The starting design is a 120-residue nanobody modelled against the helices of the core-binding domain of the tyrosine recombinase XerC from Halalkalibacterium halodurans.

Target: IQNDQWVSAFLLYLKMEKNHSPHTIVNYELDLRHFRDFMEQQSIPSFAAVSYAFVRHYLTVLYEQEYARSTVSRKLSTLRSFYQFLV

Starting design: QVQLVESGGGLVQAGGSLRLSCAASGSSVTNYVTGWYRQAPGKQRELVAAILFTGIIVYGDFVKGRFTISRGNAKNTVYLQMNSLSVEDTAVYYCAAIKPSPKQDHLSYWGQGTQVTVSS

Predicted structure:
Amino acid sequence: IQNDQWVSAFLLYLKMEKNHSPHTIVNYELDLRHFRDFMEQQSIPSFAAVSYAFVRHYLTVLYEQEYARSTVSRKLSTLRSFYQFLV
Amino acid sequence: QVQLVESGGGLVQAGGSLRLSCAASGSSVTNYVTGWYRQAPGKQRELVAAILFTGIIVYGDFVKGRFTISRGNAKNTVYLQMNSLSVEDTAVYYCAAIKPSPKQDHLSYWGQGTQVTVSS
């Protein structure tokens, strides 16, 4: 529930305060859902419990699964923006 | 796998209204970002409206408050109410369901499209 509230607040912030395009907001949510699915697979229940080392692990997994470099970069940018929003 | 079937398109006079429906089967619409895209001849497909996983709704800039997306979860159906239509809204409207993929950026499922034609 709290994870959903944090994502909702972030996406509303992007929509209302930063005036991001609707396409960009859709992509941010898809990226965050991908990461959240990975958290669930690794038994990490909250965005607040995510360490820097865990994010490195996620990116390593994406690299090993042969995601395009631009896709990995976009997913990292999404995570950086999200966590900066959360403070 | 989700299957999507659009309905409700047709010919309408400028200033008129149409309601599009997208019936989903094989999976719940709540498992996807669901929405409507449109494509006019010679143009690229563009986002009209989407309901995000969080329930947040986004609209394309050209909508300008004229369209409303909604979802009937019990009926597993996504709707687009289109008001104040103009000739520029003439296009094929596609229902889409999008989710993350473990091996690529994301998976997109599309309906066959329904034609909307606005006469002046």

Residues are numbered sequentially along each chain, without an antibody numbering scheme. The binder's CDR2 loop lies across target Leu11, Leu12, Val26 and Glu29, while CDR3 reaches from target Leu30 and His34 to Tyr67 and Arg74. Binder Val33 in CDR1 also meets target Leu30, and framework Leu47 rests on target Pro22. All structures and binding effects here are computed, and none is measured.

## Step 1: position 99

Problem: Binder Lys99 in CDR3 only grazes target Leu30. What follows from changing lysine 99 to valine?

Solution: Predicted affinity is about the same, so the starting design stays. Valine makes equally little contact, which suggests that this side chain contributes little to the interface.

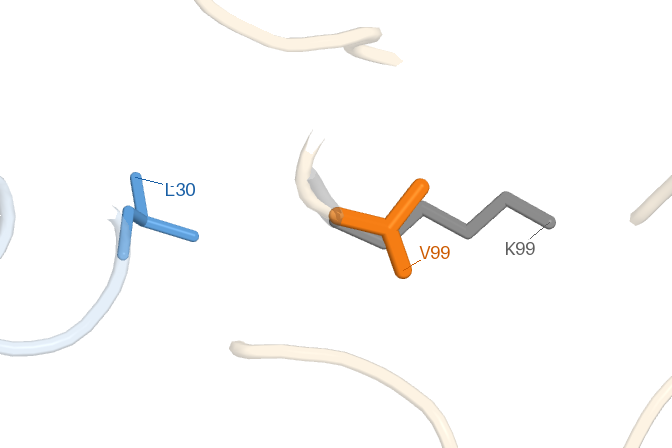
Lysine 99 to valine beside target Leu30, with the old side chain gray, the new one orange and the target residue blue. Dashes in these pictures mark polar contacts in a single prediction; some don't hold up in repeat predictions, and the text doesn't count them.

## Step 2: position 52

Problem: Binder Leu52 in CDR2 rests against target Val26 and Glu29. How does leucine 52 to arginine fare?

Solution: Predicted affinity is far lower, and the edit is dropped. The binder can no longer be placed reliably on the target. Although arginine could in principle pair with Glu29, its long, charged side chain probably fits poorly where leucine sits.

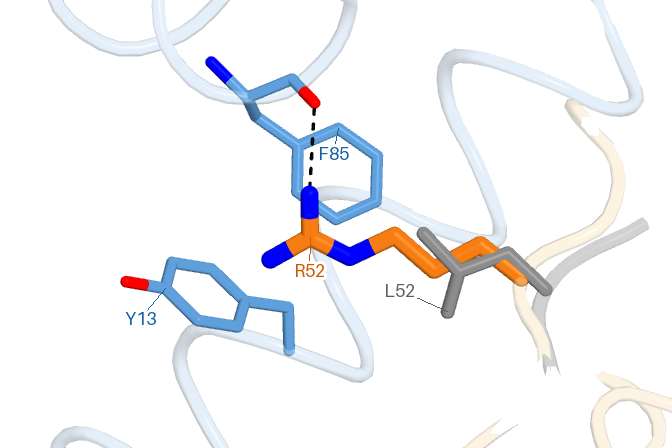
Leucine 52 to arginine, with the old binder overlaid on the new pose and target Tyr13 and Phe85 drawn.

## Step 3: position 56

Problem: Binder Ile56 in CDR2 lies on target Ser8, Leu11 and Leu12. What does isoleucine 56 to serine do?

Solution: It leaves predicted affinity about level and is not kept. Serine only brushes Ser8, and other contacts fade, including the backbone hydrogen bond from binder Ile57 to target Lys15. The contacts do not explain why these losses are tolerated.

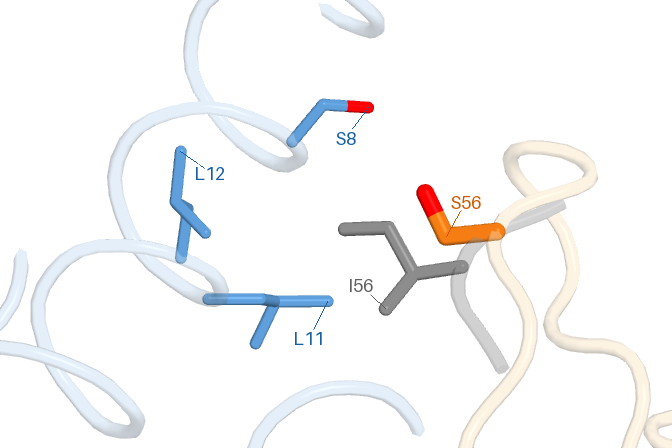
Isoleucine 56 to serine, with target Ser8, Leu11 and Leu12.

## Step 4: position 102

Problem: Binder Pro102 in CDR3 has a backbone hydrogen bond with target Tyr67. What is the effect of proline 102 to isoleucine?

Solution: There is no clear change in predicted affinity, and the starting design remains. Isoleucine keeps the bond and reaches target Phe38, but binder Val33 and Phe53 lose their packing against target Leu30. Gains and losses may cancel.

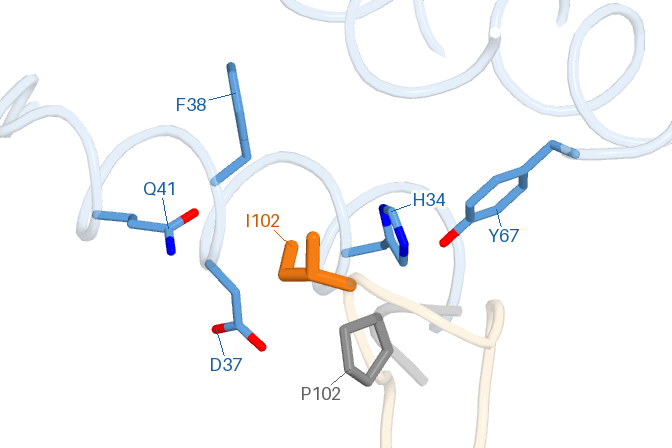
Proline 102 to isoleucine, with target His34, Asp37, Phe38, Gln41 and Tyr67.

## Step 5: position 57

Problem: Binder Ile57 in CDR2 meets target Lys15 through a backbone hydrogen bond. How does isoleucine 57 to leucine compare?

Solution: Predicted affinity holds steady, and isoleucine stays. Leucine makes the same bond, probably because a backbone contact depends little on which of these similar side chains is attached.

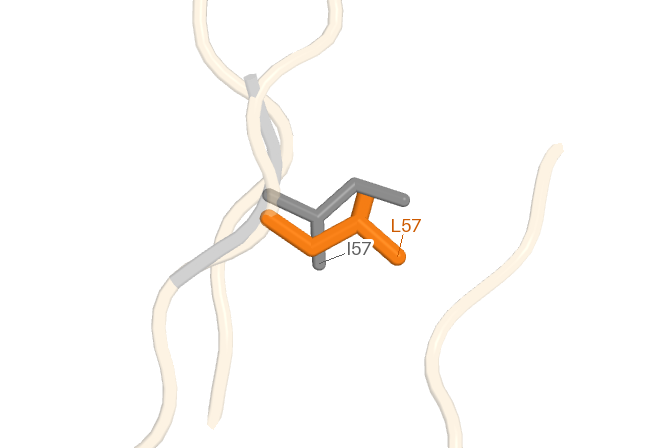
Isoleucine 57 to leucine, with no target residue near enough to draw.

## Step 6: position 102

Problem: Binder Pro102 still has its backbone bond with target Tyr67. What comes of proline 102 to leucine?

Solution: Predicted affinity is higher, and this becomes the best design so far. Leucine preserves the bond and settles against target His34, Asp37 and Phe38. Since isoleucine brings no gain, hydrophobicity alone seems insufficient. Leucine branches farther from the backbone, which may let it cover more of this helix.

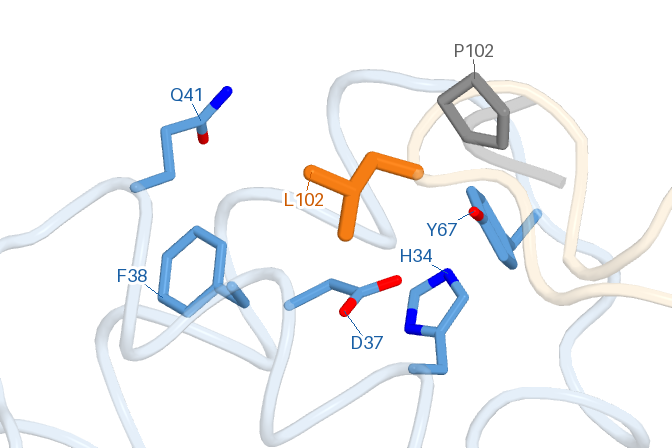
Proline 102 to leucine, with target His34, Asp37, Phe38, Gln41 and Tyr67.

## Step 7: position 103

Problem: In the design carrying Leu102, binder Lys103 lightly touches target Gln65 and Tyr67. What happens with lysine 103 to arginine?

Solution: Predicted affinity is essentially unchanged, so lysine remains. Arginine skims the same residues, and one long, positive side chain apparently serves as well as the other.

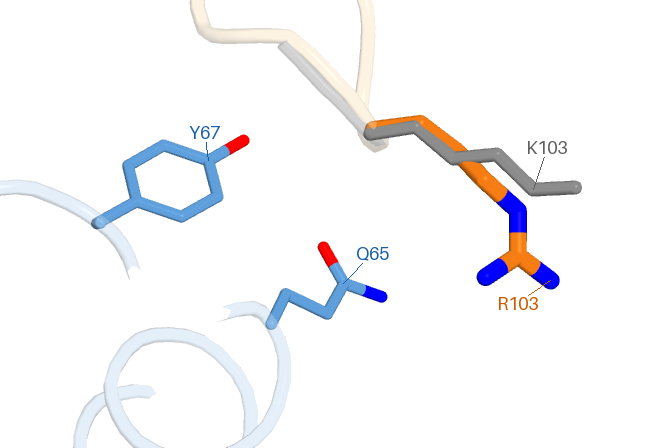
Lysine 103 to arginine, with target Gln65 and Tyr67.

## Step 8: position 103

Problem: Binder Lys103 still makes only glancing contact with target Gln65 and Tyr67. How does lysine 103 to glycine turn out?

Solution: The edit lowers predicted affinity and is discarded. Glycine forms backbone hydrogen bonds with both residues, but binder Leu102 and Asp105 lose theirs to Tyr67. Glycine's flexibility may let the loop slip into a less favorable arrangement.

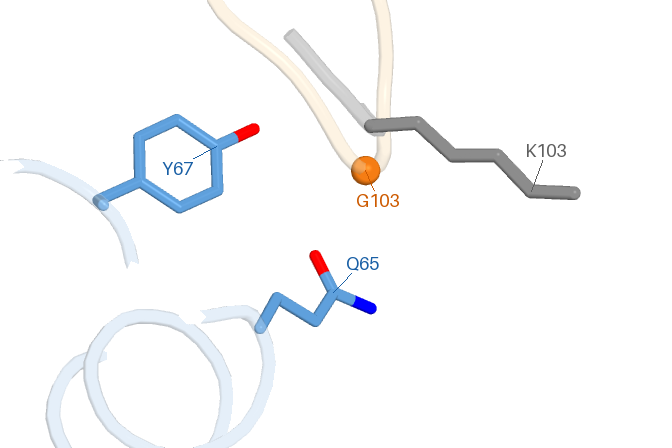
Lysine 103 to glycine, with target Gln65 and Tyr67.

## Step 9: position 99

Problem: Binder Lys99 scarcely reaches target Leu30. What does lysine 99 to methionine bring?

Solution: Predicted affinity is comparable, and the edit is set aside. Like valine, methionine hardly engages Leu30, so a hydrophobic side chain here seems to find little to hold.

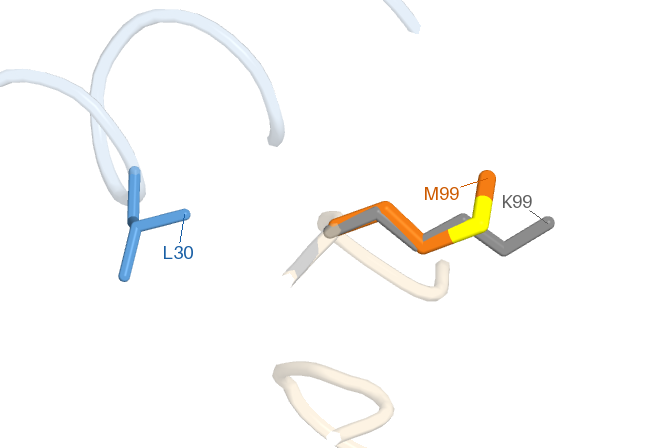
Lysine 99 to methionine, with target Leu30.

## Step 10: position 105

Problem: Binder Asp105 in CDR3 forms salt bridges with target Arg74 and Lys75, leans on Tyr67 and Thr71, and has a backbone hydrogen bond with Tyr67. It also sits near the like charge of target Asp31. What results from aspartate 105 to threonine?

Solution: Predicted affinity is much lower, so aspartate stays. Threonine retains only a faint contact with Tyr67, and binder Leu102 loses its hold on target His34, Phe38 and Tyr67. The salt bridges probably anchor the loop and outweigh any repulsion from Asp31.

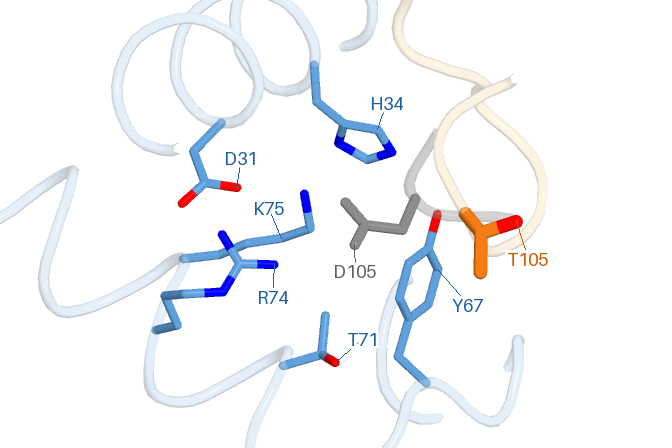
Aspartate 105 to threonine, with target Asp31, His34, Tyr67, Thr71, Arg74 and Lys75.

## Step 11: position 54

Problem: Binder Thr54 in CDR2 now touches target Ser8 and hydrogen-bonds to Glu29 through both backbone and side chain. How does threonine 54 to lysine fare?

Solution: The result is higher predicted affinity, and Lys54 joins Leu102 in the best design so far. Lysine gives up threonine's contacts and lies against target Asp4, forming a salt bridge. Its length and positive charge appear to secure a pairing worth more than the lost bonds.

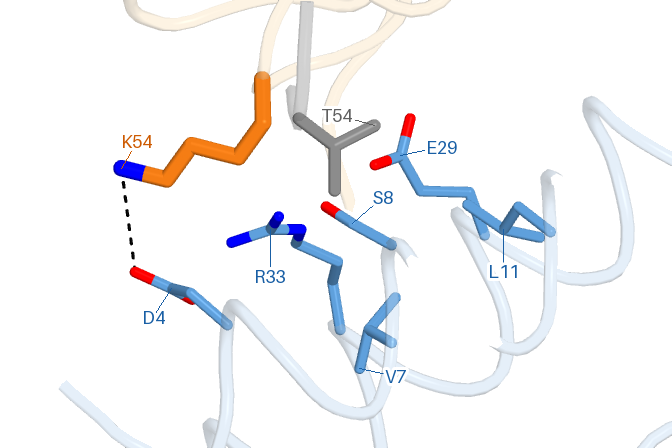
Threonine 54 to lysine, with target Asp4, Val7, Ser8, Leu11, Glu29 and Arg33.

## Step 12: position 53

Problem: Binder Phe53 in CDR2 presses against target Glu29 and Arg33, with a backbone hydrogen bond to Glu29. What follows from phenylalanine 53 to isoleucine?

Solution: Predicted affinity is far lower, and phenylalanine is retained. Isoleucine has the same partners, so the local contacts do not explain the drop. Farther away, binder Ser101 and Leu102 lose their backbone bonds to target Tyr67, hinting that the flat aromatic ring helps seat the whole binder.

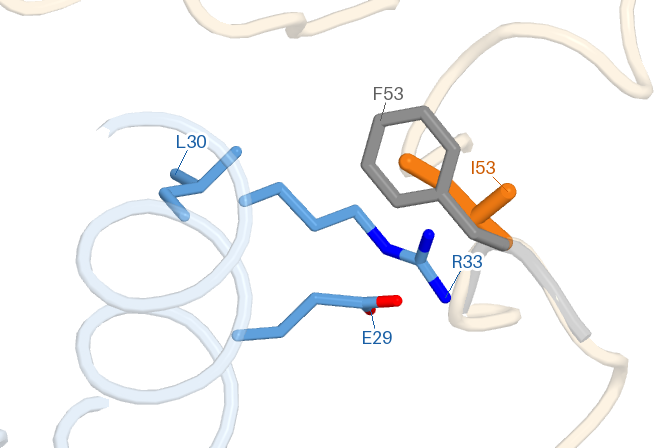
Phenylalanine 53 to isoleucine, with target Glu29, Leu30 and Arg33.

## Step 13: position 52

Problem: With Lys54 and Leu102 in place, binder Leu52 still lies on target Val26 and Glu29. What does leucine 52 to arginine do in this setting?

Solution: Again predicted affinity is much lower, and leucine stays. No dependable binding arrangement emerges. The repeat suggests that the trouble lies in arginine's fit at this site.

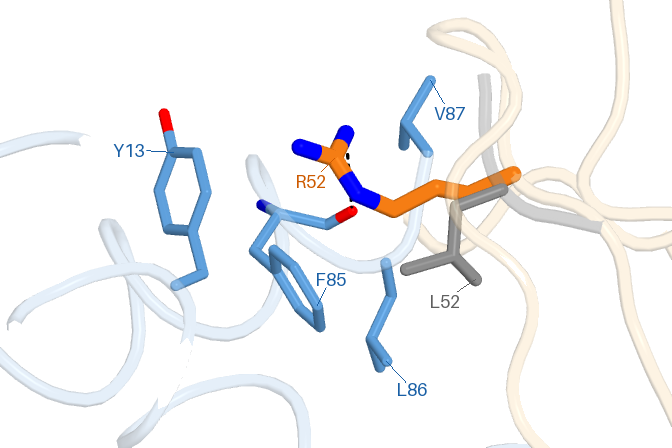
Leucine 52 to arginine, with the old binder overlaid on the new pose and target Tyr13, Phe85, Leu86 and Val87 drawn.

## Step 14: position 106

Problem: Binder His106 in CDR3 touches target Leu30 in the starting design but has no consistent partner in the best design so far. What is the effect of histidine 106 to arginine?

Solution: Predicted affinity is higher, and the edit is carried forward. Arginine stretches along target Asn27 and Leu30, hydrogen-bonds to Asn27 and forms a salt bridge with Asp31. Binder Phe53 also regains contact with Leu30. These gains likely outweigh the nearby positive charge of target Arg74.

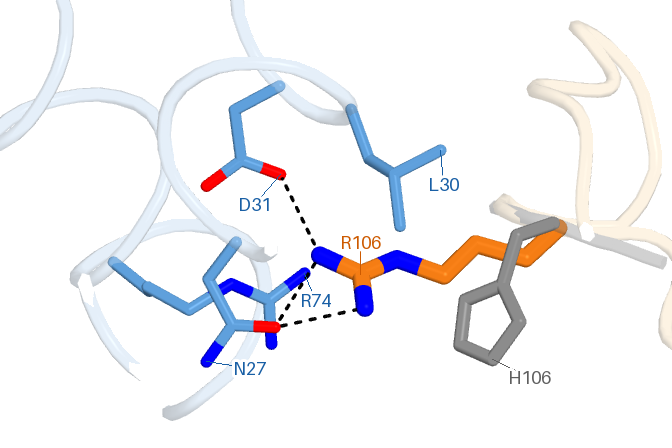
Histidine 106 to arginine, with target Asn27, Leu30, Asp31 and Arg74.

## Step 15: position 104

Problem: Binder Gln104 in CDR3 just brushes target Tyr67. How does glutamine 104 to aspartate compare?

Solution: Predicted affinity hardly moves, so glutamine remains. Aspartate is just as loosely engaged with Tyr67, and its charge apparently finds no partner.

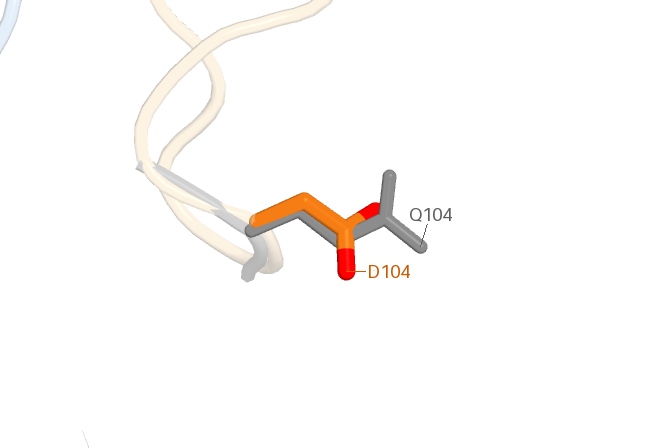
Glutamine 104 to aspartate, with no target residue near enough to draw.

## The final design

The best design overall combines proline 102 to leucine, threonine 54 to lysine and histidine 106 to arginine. Its predicted affinity is far higher than that of the starting design, and its interface is modelled with confidence.

Final design: QVQLVESGGGLVQAGGSLRLSCAASGSSVTNYVTGWYRQAPGKQRELVAAILFKGIIVYGDFVKGRFTISRGNAKNTVYLQMNSLSVEDTAVYYCAAIKPSLKQDRLSYWGQGTQVTVSS

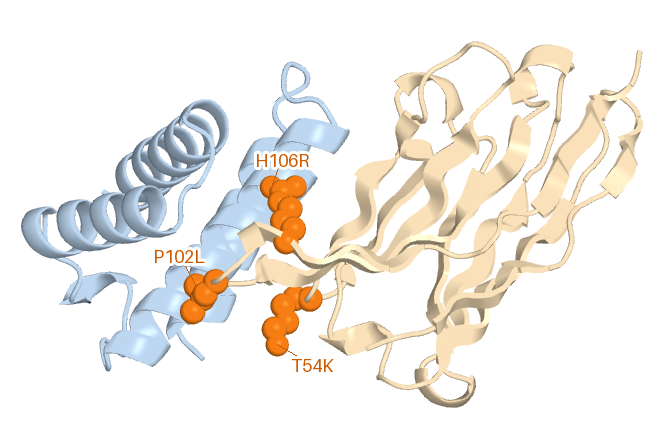
The final complex, with the target pale blue, the binder pale orange and the side chains that differ from the start shown as orange spheres.

## What this target wants

The predictions favor a binder that covers the helix running through target Val26, Leu30 and Phe38 with well-fitting hydrophobic side chains: leucine at binder position 52, phenylalanine at 53 and leucine at 102. Around these they favor complementary charges, with binder Lys54 facing target Asp4, binder Asp105 facing target Arg74 and Lys75, and binder Arg106 facing target Asp31.

Binder positions 56, 57, 99 and 104 tolerate the replacements tried without benefit, as does 103 with arginine. The choices to avoid are arginine at 52, isoleucine at 53, glycine at 103 and threonine at 105. The last three all disturb the backbone bonds between CDR3 and target Tyr67, so that arrangement appears worth preserving even when an edit lies in another loop.